Substitutions in a nanobody designed against a Sedimenticola RTX toxin-activating lysine-acyltransferase

Target, the acyltransferase or possibly one domain of it: MKQKELRIVMPQRGDVVNEAEVLGASVWLWMHSNRHRLMTLHHLNQMLLPVIRQGQYVLAFEAGKPVFFFSWAYFDVAAEQRWLADPDRLFEEADWNSGDRAWLIDWVAPFGHSRRMRYLLDEALFPHSCIRLLSRNASGCRARILQHRGRKVTRDEARAYFAARPLPLPGMNTFARTVNTGHQG

Starting nanobody, numbered sequentially rather than by an antibody scheme: EVQLAESGGGLVEPGGSLRLSCAASGRTFSINSLGWGRQAPGKQRELVATISKRGSASYVDSVKGRFTISRDNAKNTVYLQMNSLKPEDTAVYYCNAAVKERGLFQSDSWGQGTQVTVSS

All structures and binding effects described here were predicted, and none were measured.

1. Computationally, the mutant carrying G103H bound far more favorably than the starting design. The CDR3 glycine had only grazed target Q12 and L125, whereas the histidine packed against target R13. The backbone of neighboring binder residues E101 and L104 also gained hydrogen bonds to target Q12, which suggested that replacing a flexible glycine had helped settle the loop. This mutant became the working design.

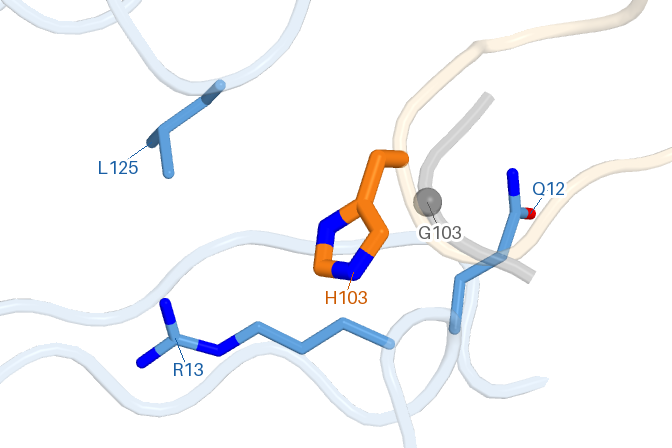
G103H beside target Q12, R13 and L125, with the old side chain in gray, the new one in orange and target residues in blue. The close-ups each come from a single predicted structure, whose polar contacts are dashed; some don't hold up in repeat predictions, and the text doesn't count them.

2. Put simply, K53H with D108Y was predicted to make the nanobody stick much less tightly than the working design. In CDR2, K53 had hydrogen-bonded to the backbone of target N97 and rested on target S98; in CDR3, D108 had formed a salt bridge with target R165. The mutant could not be placed reliably on the target. Tyrosine cannot supply the aspartate's charge, but either substitution could have been responsible, and neither was kept.

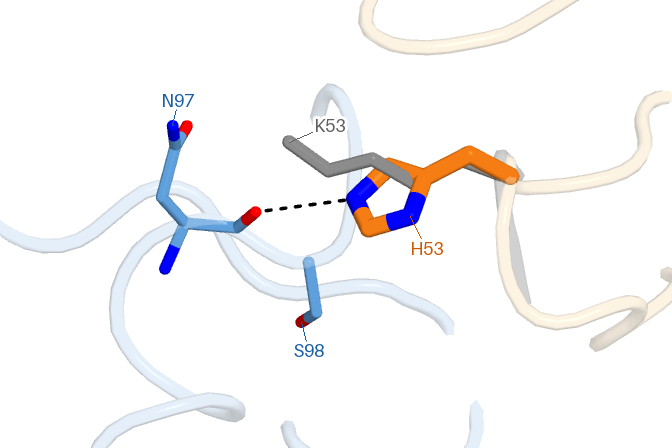
K53H with target N97 and S98.

3. It seemed from the model that S56R and E101V, when placed in the working design, were unfavorable to binding. The CDR2 serine had lain against target D76. The arginine formed salt bridges with target D76 and D95, but also came near the like charge of target R82. In CDR3, V101 lost the backbone hydrogen bond to target Q12, and the pose shifted. New salt bridges were thus no guarantee of a predicted gain, and the pair was discarded.

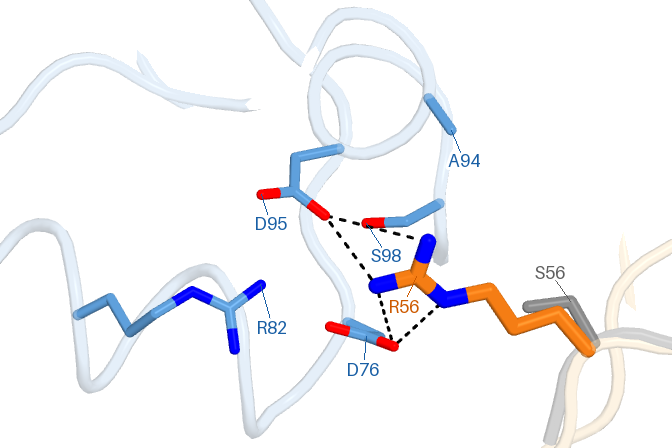
S56R with target D76, R82, D95 and S98, the old binder laid onto the new pose.

4. The mutant carrying S33T and L104V was computed to bind less favorably than the working design. In CDR1, T33 still lay against target D100, now hydrogen-bonding to its backbone. In CDR3, V104 preserved the leucine's packing on target H128 and backbone bond to target Q12. Binder N32 rearranged, and binder K100 lost its hydrogen bond to target N97, but the contacts offered no clear explanation. Both substitutions were dropped.

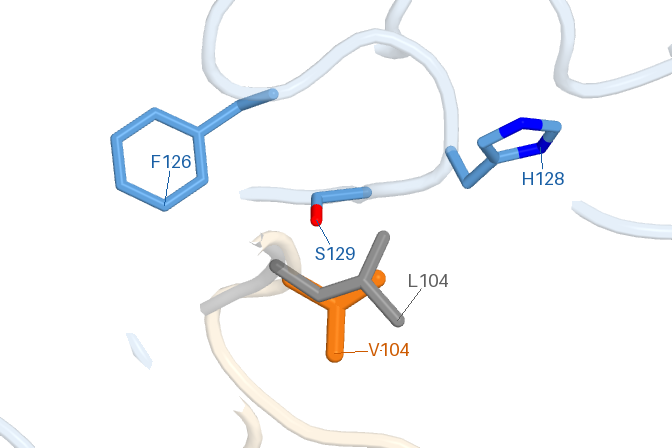
L104V with target F126, H128 and S129.

5. Together, N32L, R54G, K100R and F105P were predicted to loosen the nanobody's hold greatly, and no dependable pose emerged. N32 (CDR1) had touched target Y74, G99 and D100, R54 (CDR2) had paired with target D76 and D95, and K100 (CDR3) had contacted target Y74 and N97. F105 (CDR3) had packed among target F70, W72, F126, S129 and I131, its backbone bonding to target Y74 and S129. Proline lacks a backbone NH and plausibly disrupted that arrangement, although no substitution could be blamed individually. The working design was unchanged.

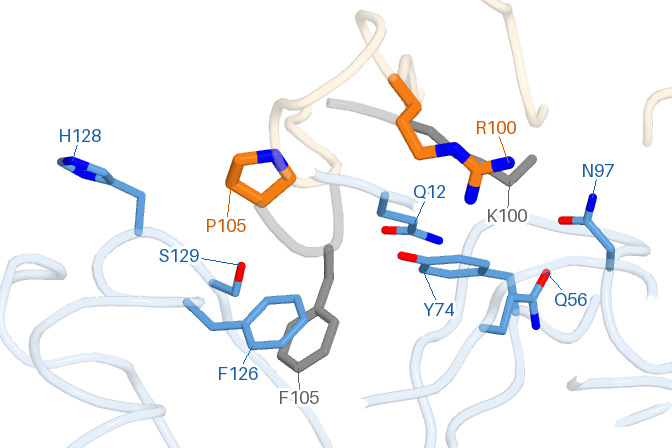
F105P and K100R with target Q12, Y74, N97, F126 and S129.

6. In the working design, S33V and L104Q appeared favorable to predicted binding. V33 gave up the serine's hydrogen bond to target D100 and packed on target G99 and D100, while Q104 retained the leucine's contacts with target Q12 and H128. Binder N32 lost packing, but the framework engaged: binder Q44 met target A163, and binder L47 packed on target R165 and formed a backbone-to-backbone hydrogen bond with target A164. Similar framework contacts had arisen in mutant 3, so they were probably not the whole explanation. Both substitutions were carried forward.

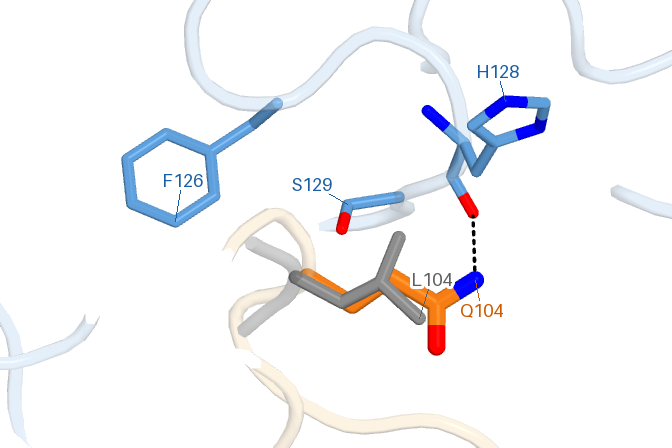
L104Q with target F126, H128 and S129.

7. Computationally, the S58D mutant bound comparably to the working design. Like the CDR2 serine, the aspartate packed on target D76 and hydrogen-bonded to the backbone of target V77. It added packing on V77 but placed a negative charge near D76, and these effects may have canceled. Serine was retained.

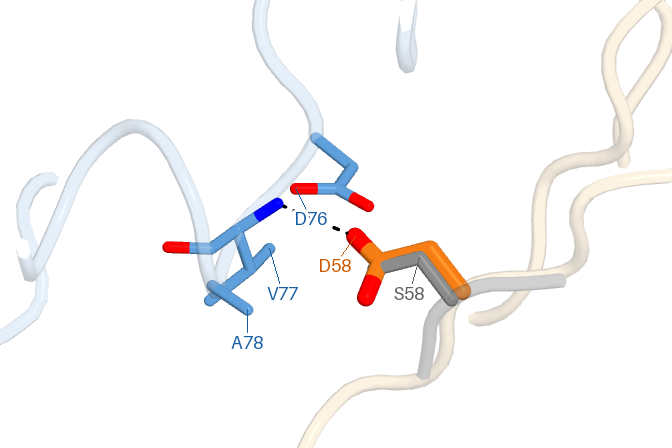
S58D with target D76, V77 and A78.

8. K100R on its own was predicted to make the nanobody stick more tightly. In the working design, the CDR3 lysine had only packed on target Y74. Arginine kept that contact and added hydrogen bonds to target N97 and the backbone of target G99, probably because its broad guanidinium group can donate in several directions. It was therefore an unlikely cause of the result for mutant 5, and it joined the working design.

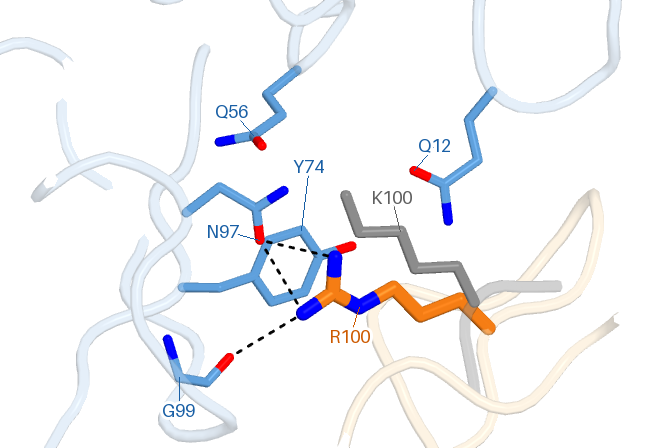
K100R with target Y74, N97 and G99.

9. The modeling suggested that A98G and D108I together were highly unfavorable to binding, and it yielded no trustworthy pose. Binder A98, at the base of CDR3, had scarcely reached target D100, while binder D108 had held the salt bridge to target R165. As in mutant 2, removal of that charge accompanied a large predicted loss, though a glycine might also have loosened the base of the loop. Neither was adopted.

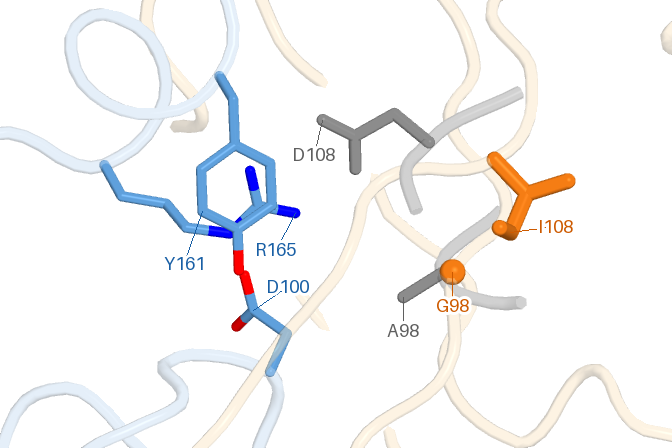
D108I and A98G with target D100, Y161 and R165, the mutant laid onto the earlier design's pose.

10. The mutant carrying A98I alone was computed to bind far less favorably than the working design. Isoleucine packed on target D100, which the alanine had only brushed, and binder Q106 gained contacts with target Y74 and Y161. However, binder V33 came away from target G99 and D100, and binder L47 lost its packing on target A164. The bulkier side chain may have displaced its neighbors, and alanine was kept.

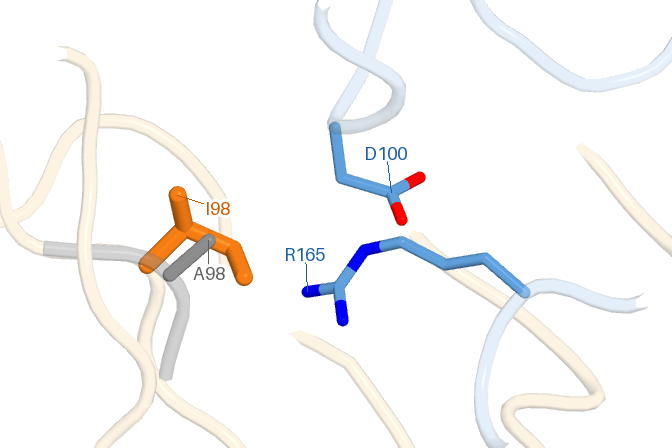
A98I with target D100 and R165.

11. Put simply, S56E was expected to make the nanobody stick much less tightly. This CDR2 serine had no persistent target contact in the working design. Glutamate reached target A78 but brought its charge close to target D76, and packing was lost between binder S58 and target D76, binder E46 and target P166, and binder L47 and target A164. Repulsion may have contributed, as may size, since the oppositely charged arginine in mutant 3 had also accompanied a predicted loss. The substitution was discarded.

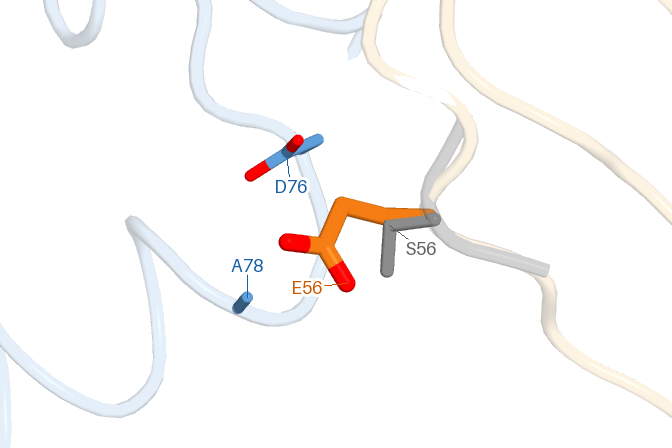
S56E with target D76 and A78, the old binder laid onto the new pose.

12. S56Y and F105V, when placed in the working design, seemed strongly unfavorable to predicted binding. Y56 packed on target A78, but V105 made none of the phenylalanine's contacts with the hydrophobic patch around target W72, F126 and I131, and only grazed target Q12. The pose shifted, and binder Q44, E46 and L47 lost framework contacts. Valine was plausibly too short for the patch, although another large residue at position 56 could also have been costly. Neither was retained.

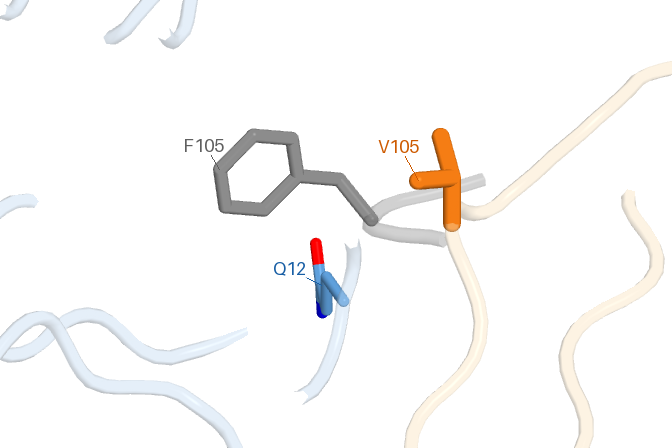
F105V with target Q12, the old binder laid onto the new pose.

13. Computationally, the mutant carrying F29S, E101S, R102P and F105L bound favorably compared with the working design. CDR1 position 29 made no lasting target contact before or after. In CDR3, S101 kept the backbone bond to target Q12, and P102 still packed on target R13, though without the arginine's hydrogen bond. L105 no longer reached target F70 but preserved the other packing and backbone bonds of the phenylalanine, so an aromatic ring appeared dispensable. Binder Q104 gained contacts with target H128, and binder Q106 with target Y74. Proline may have stiffened the loop, but the gain could not be apportioned, and the whole set was carried forward.

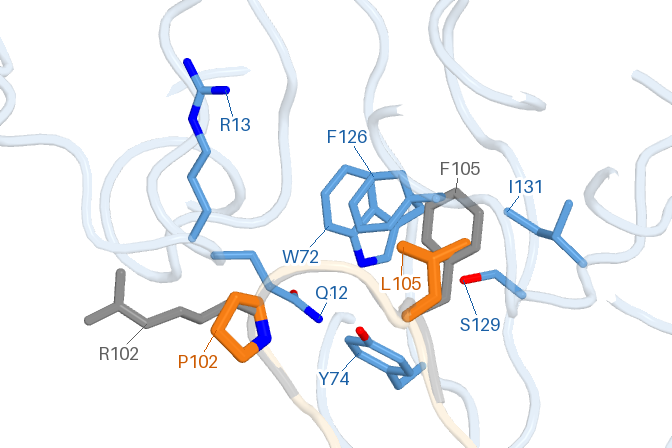
F105L and R102P with target R13, W72, Y74, F126, S129 and I131.

14. With S58Y and S101L, the nanobody was predicted to stick about as tightly as before. Y58 exchanged the serine's packing on target D76 and hydrogen bond to target V77 for packing on target V77 and P166. L101 maintained the backbone bond to target Q12. Binder N32 gained contacts with target N97 and S98 while the framework lost others, apparently an even trade. The working design stood.

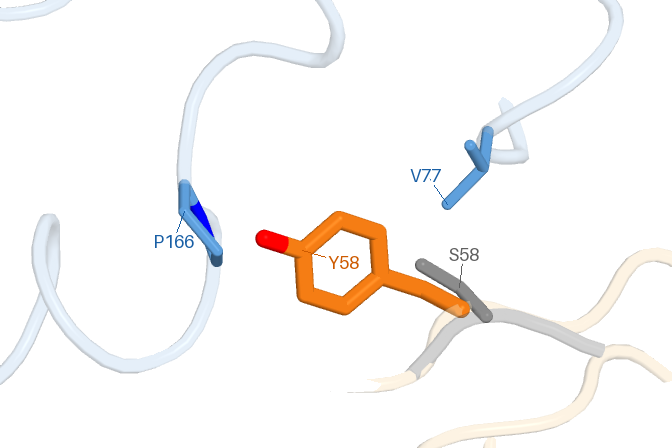
S58Y with target V77 and P166, the old binder laid onto the new pose.

15. It seemed that P102R and Q104R together were inconsequential for predicted binding. R102 packed on target R13 as the proline had. R104 kept the backbone bond to target Q12 and the packing on target H128, losing the hydrogen bond to the H128 backbone. Binder H103 lost contacts with target R13 and L125, while binder L105 gained some with target Q12 and Y74. Proline thus appeared nonessential, but the pair was not adopted.

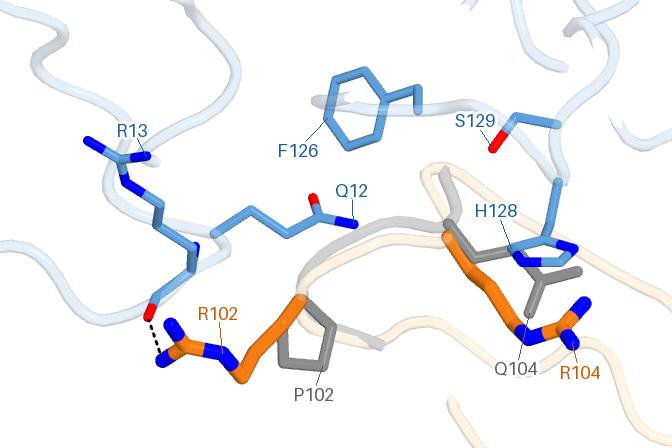
Q104R and P102R with target Q12, R13 and H128.

16. The mutant carrying S101D and Q106P was computed to bind less favorably than the working design, and in a different pose. D101 lost the backbone bond to target Q12. In CDR3, Q106 had packed on target Y74 and D100 and hydrogen-bonded to target Y161 and the D100 backbone; proline retained only the Y74 contact. Loss of the glutamine's polar bonds was a plausible cause, although it was not tested separately. Both substitutions were dropped.

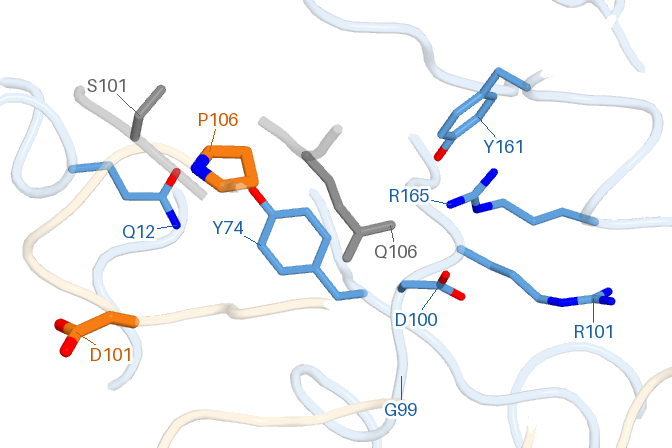
Q106P and S101D with target Q12, Y74, D100 and Y161.

17. S101T was predicted to leave the nanobody sticking much as before. Threonine preserved the hydrogen bond to target Q12, consistent with that bond coming from the binder's backbone rather than its side chain. Binder H103 lost its packing on target R13 at no evident cost. Serine remained in the working design.

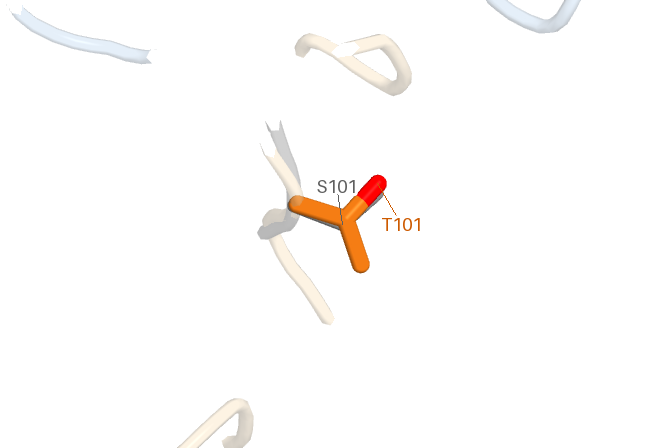
S101T, with no target residue near enough to be drawn.

18. In the model, R100Y appeared unfavorable to binding when placed in the working design. The arginine's packing on target Y74 and hydrogen bonds to target N97 and G99 disappeared, and the tyrosine only brushed target Q12. Binder H103 also lost contacts with target R13 and L125. A rigid ring probably could not follow the path taken by arginine or lysine, and arginine was kept.

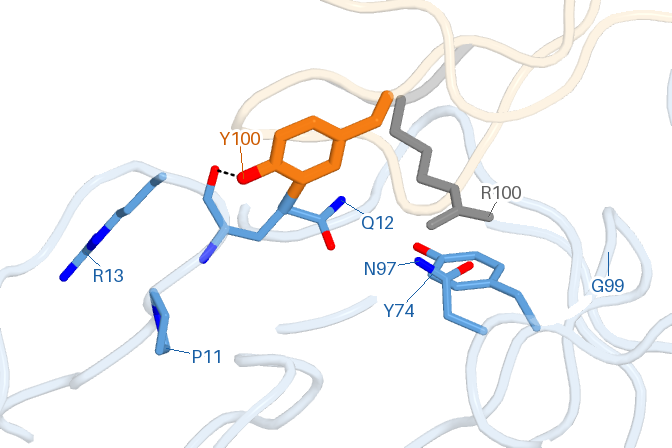
R100Y with target Q12, Y74, N97 and G99.

The best design overall was mutant 13, which carried F29S, S33V, K100R, E101S, R102P, G103H, L104Q and F105L. It was predicted to bind far more favorably than the starting nanobody, with a confidently modeled interface.

Final sequence: EVQLAESGGGLVEPGGSLRLSCAASGRTSSINVLGWGRQAPGKQRELVATISKRGSASYVDSVKGRFTISRDNAKNTVYLQMNSLKPEDTAVYYCNAAVRSPHQLQSDSWGQGTQVTVSS

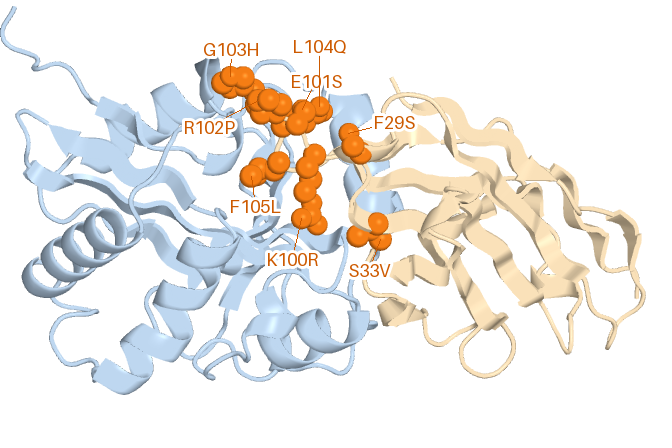
The final complex, with the target in pale blue, the binder in pale orange and side chains that differ from the start as orange spheres.

Against this target, the predictions favored an interface carried mainly by CDR3. The clearest preferences were histidine over glycine at binder position 103, beside target R13, A124 and L125, and arginine at 100, lying on target Y74 and bonding to target N97 and G99. Less directly, they favored leucine or phenylalanine at 105 for the patch around target W72, F126 and I131, glutamine at 106 for target D100 and Y161, and aspartate at 108 for target R165. Binder positions 101, 102 and 104 accepted several side chains while lying along target Q12, R13 and H128. Support came from binder V33 on target G99 and D100, binder S58 on target D76 and V77, and framework residues Q44, E46, L47 and W110 along target A163 to P166.

The predictions argued against replacing the small binder residues A98 and S56 with larger ones, especially isoleucine and glutamate respectively, and against tyrosine at 100. They also disfavored valine or proline at 105, proline at 106 and loss of the charge at 108, although these were tested only alongside other substitutions.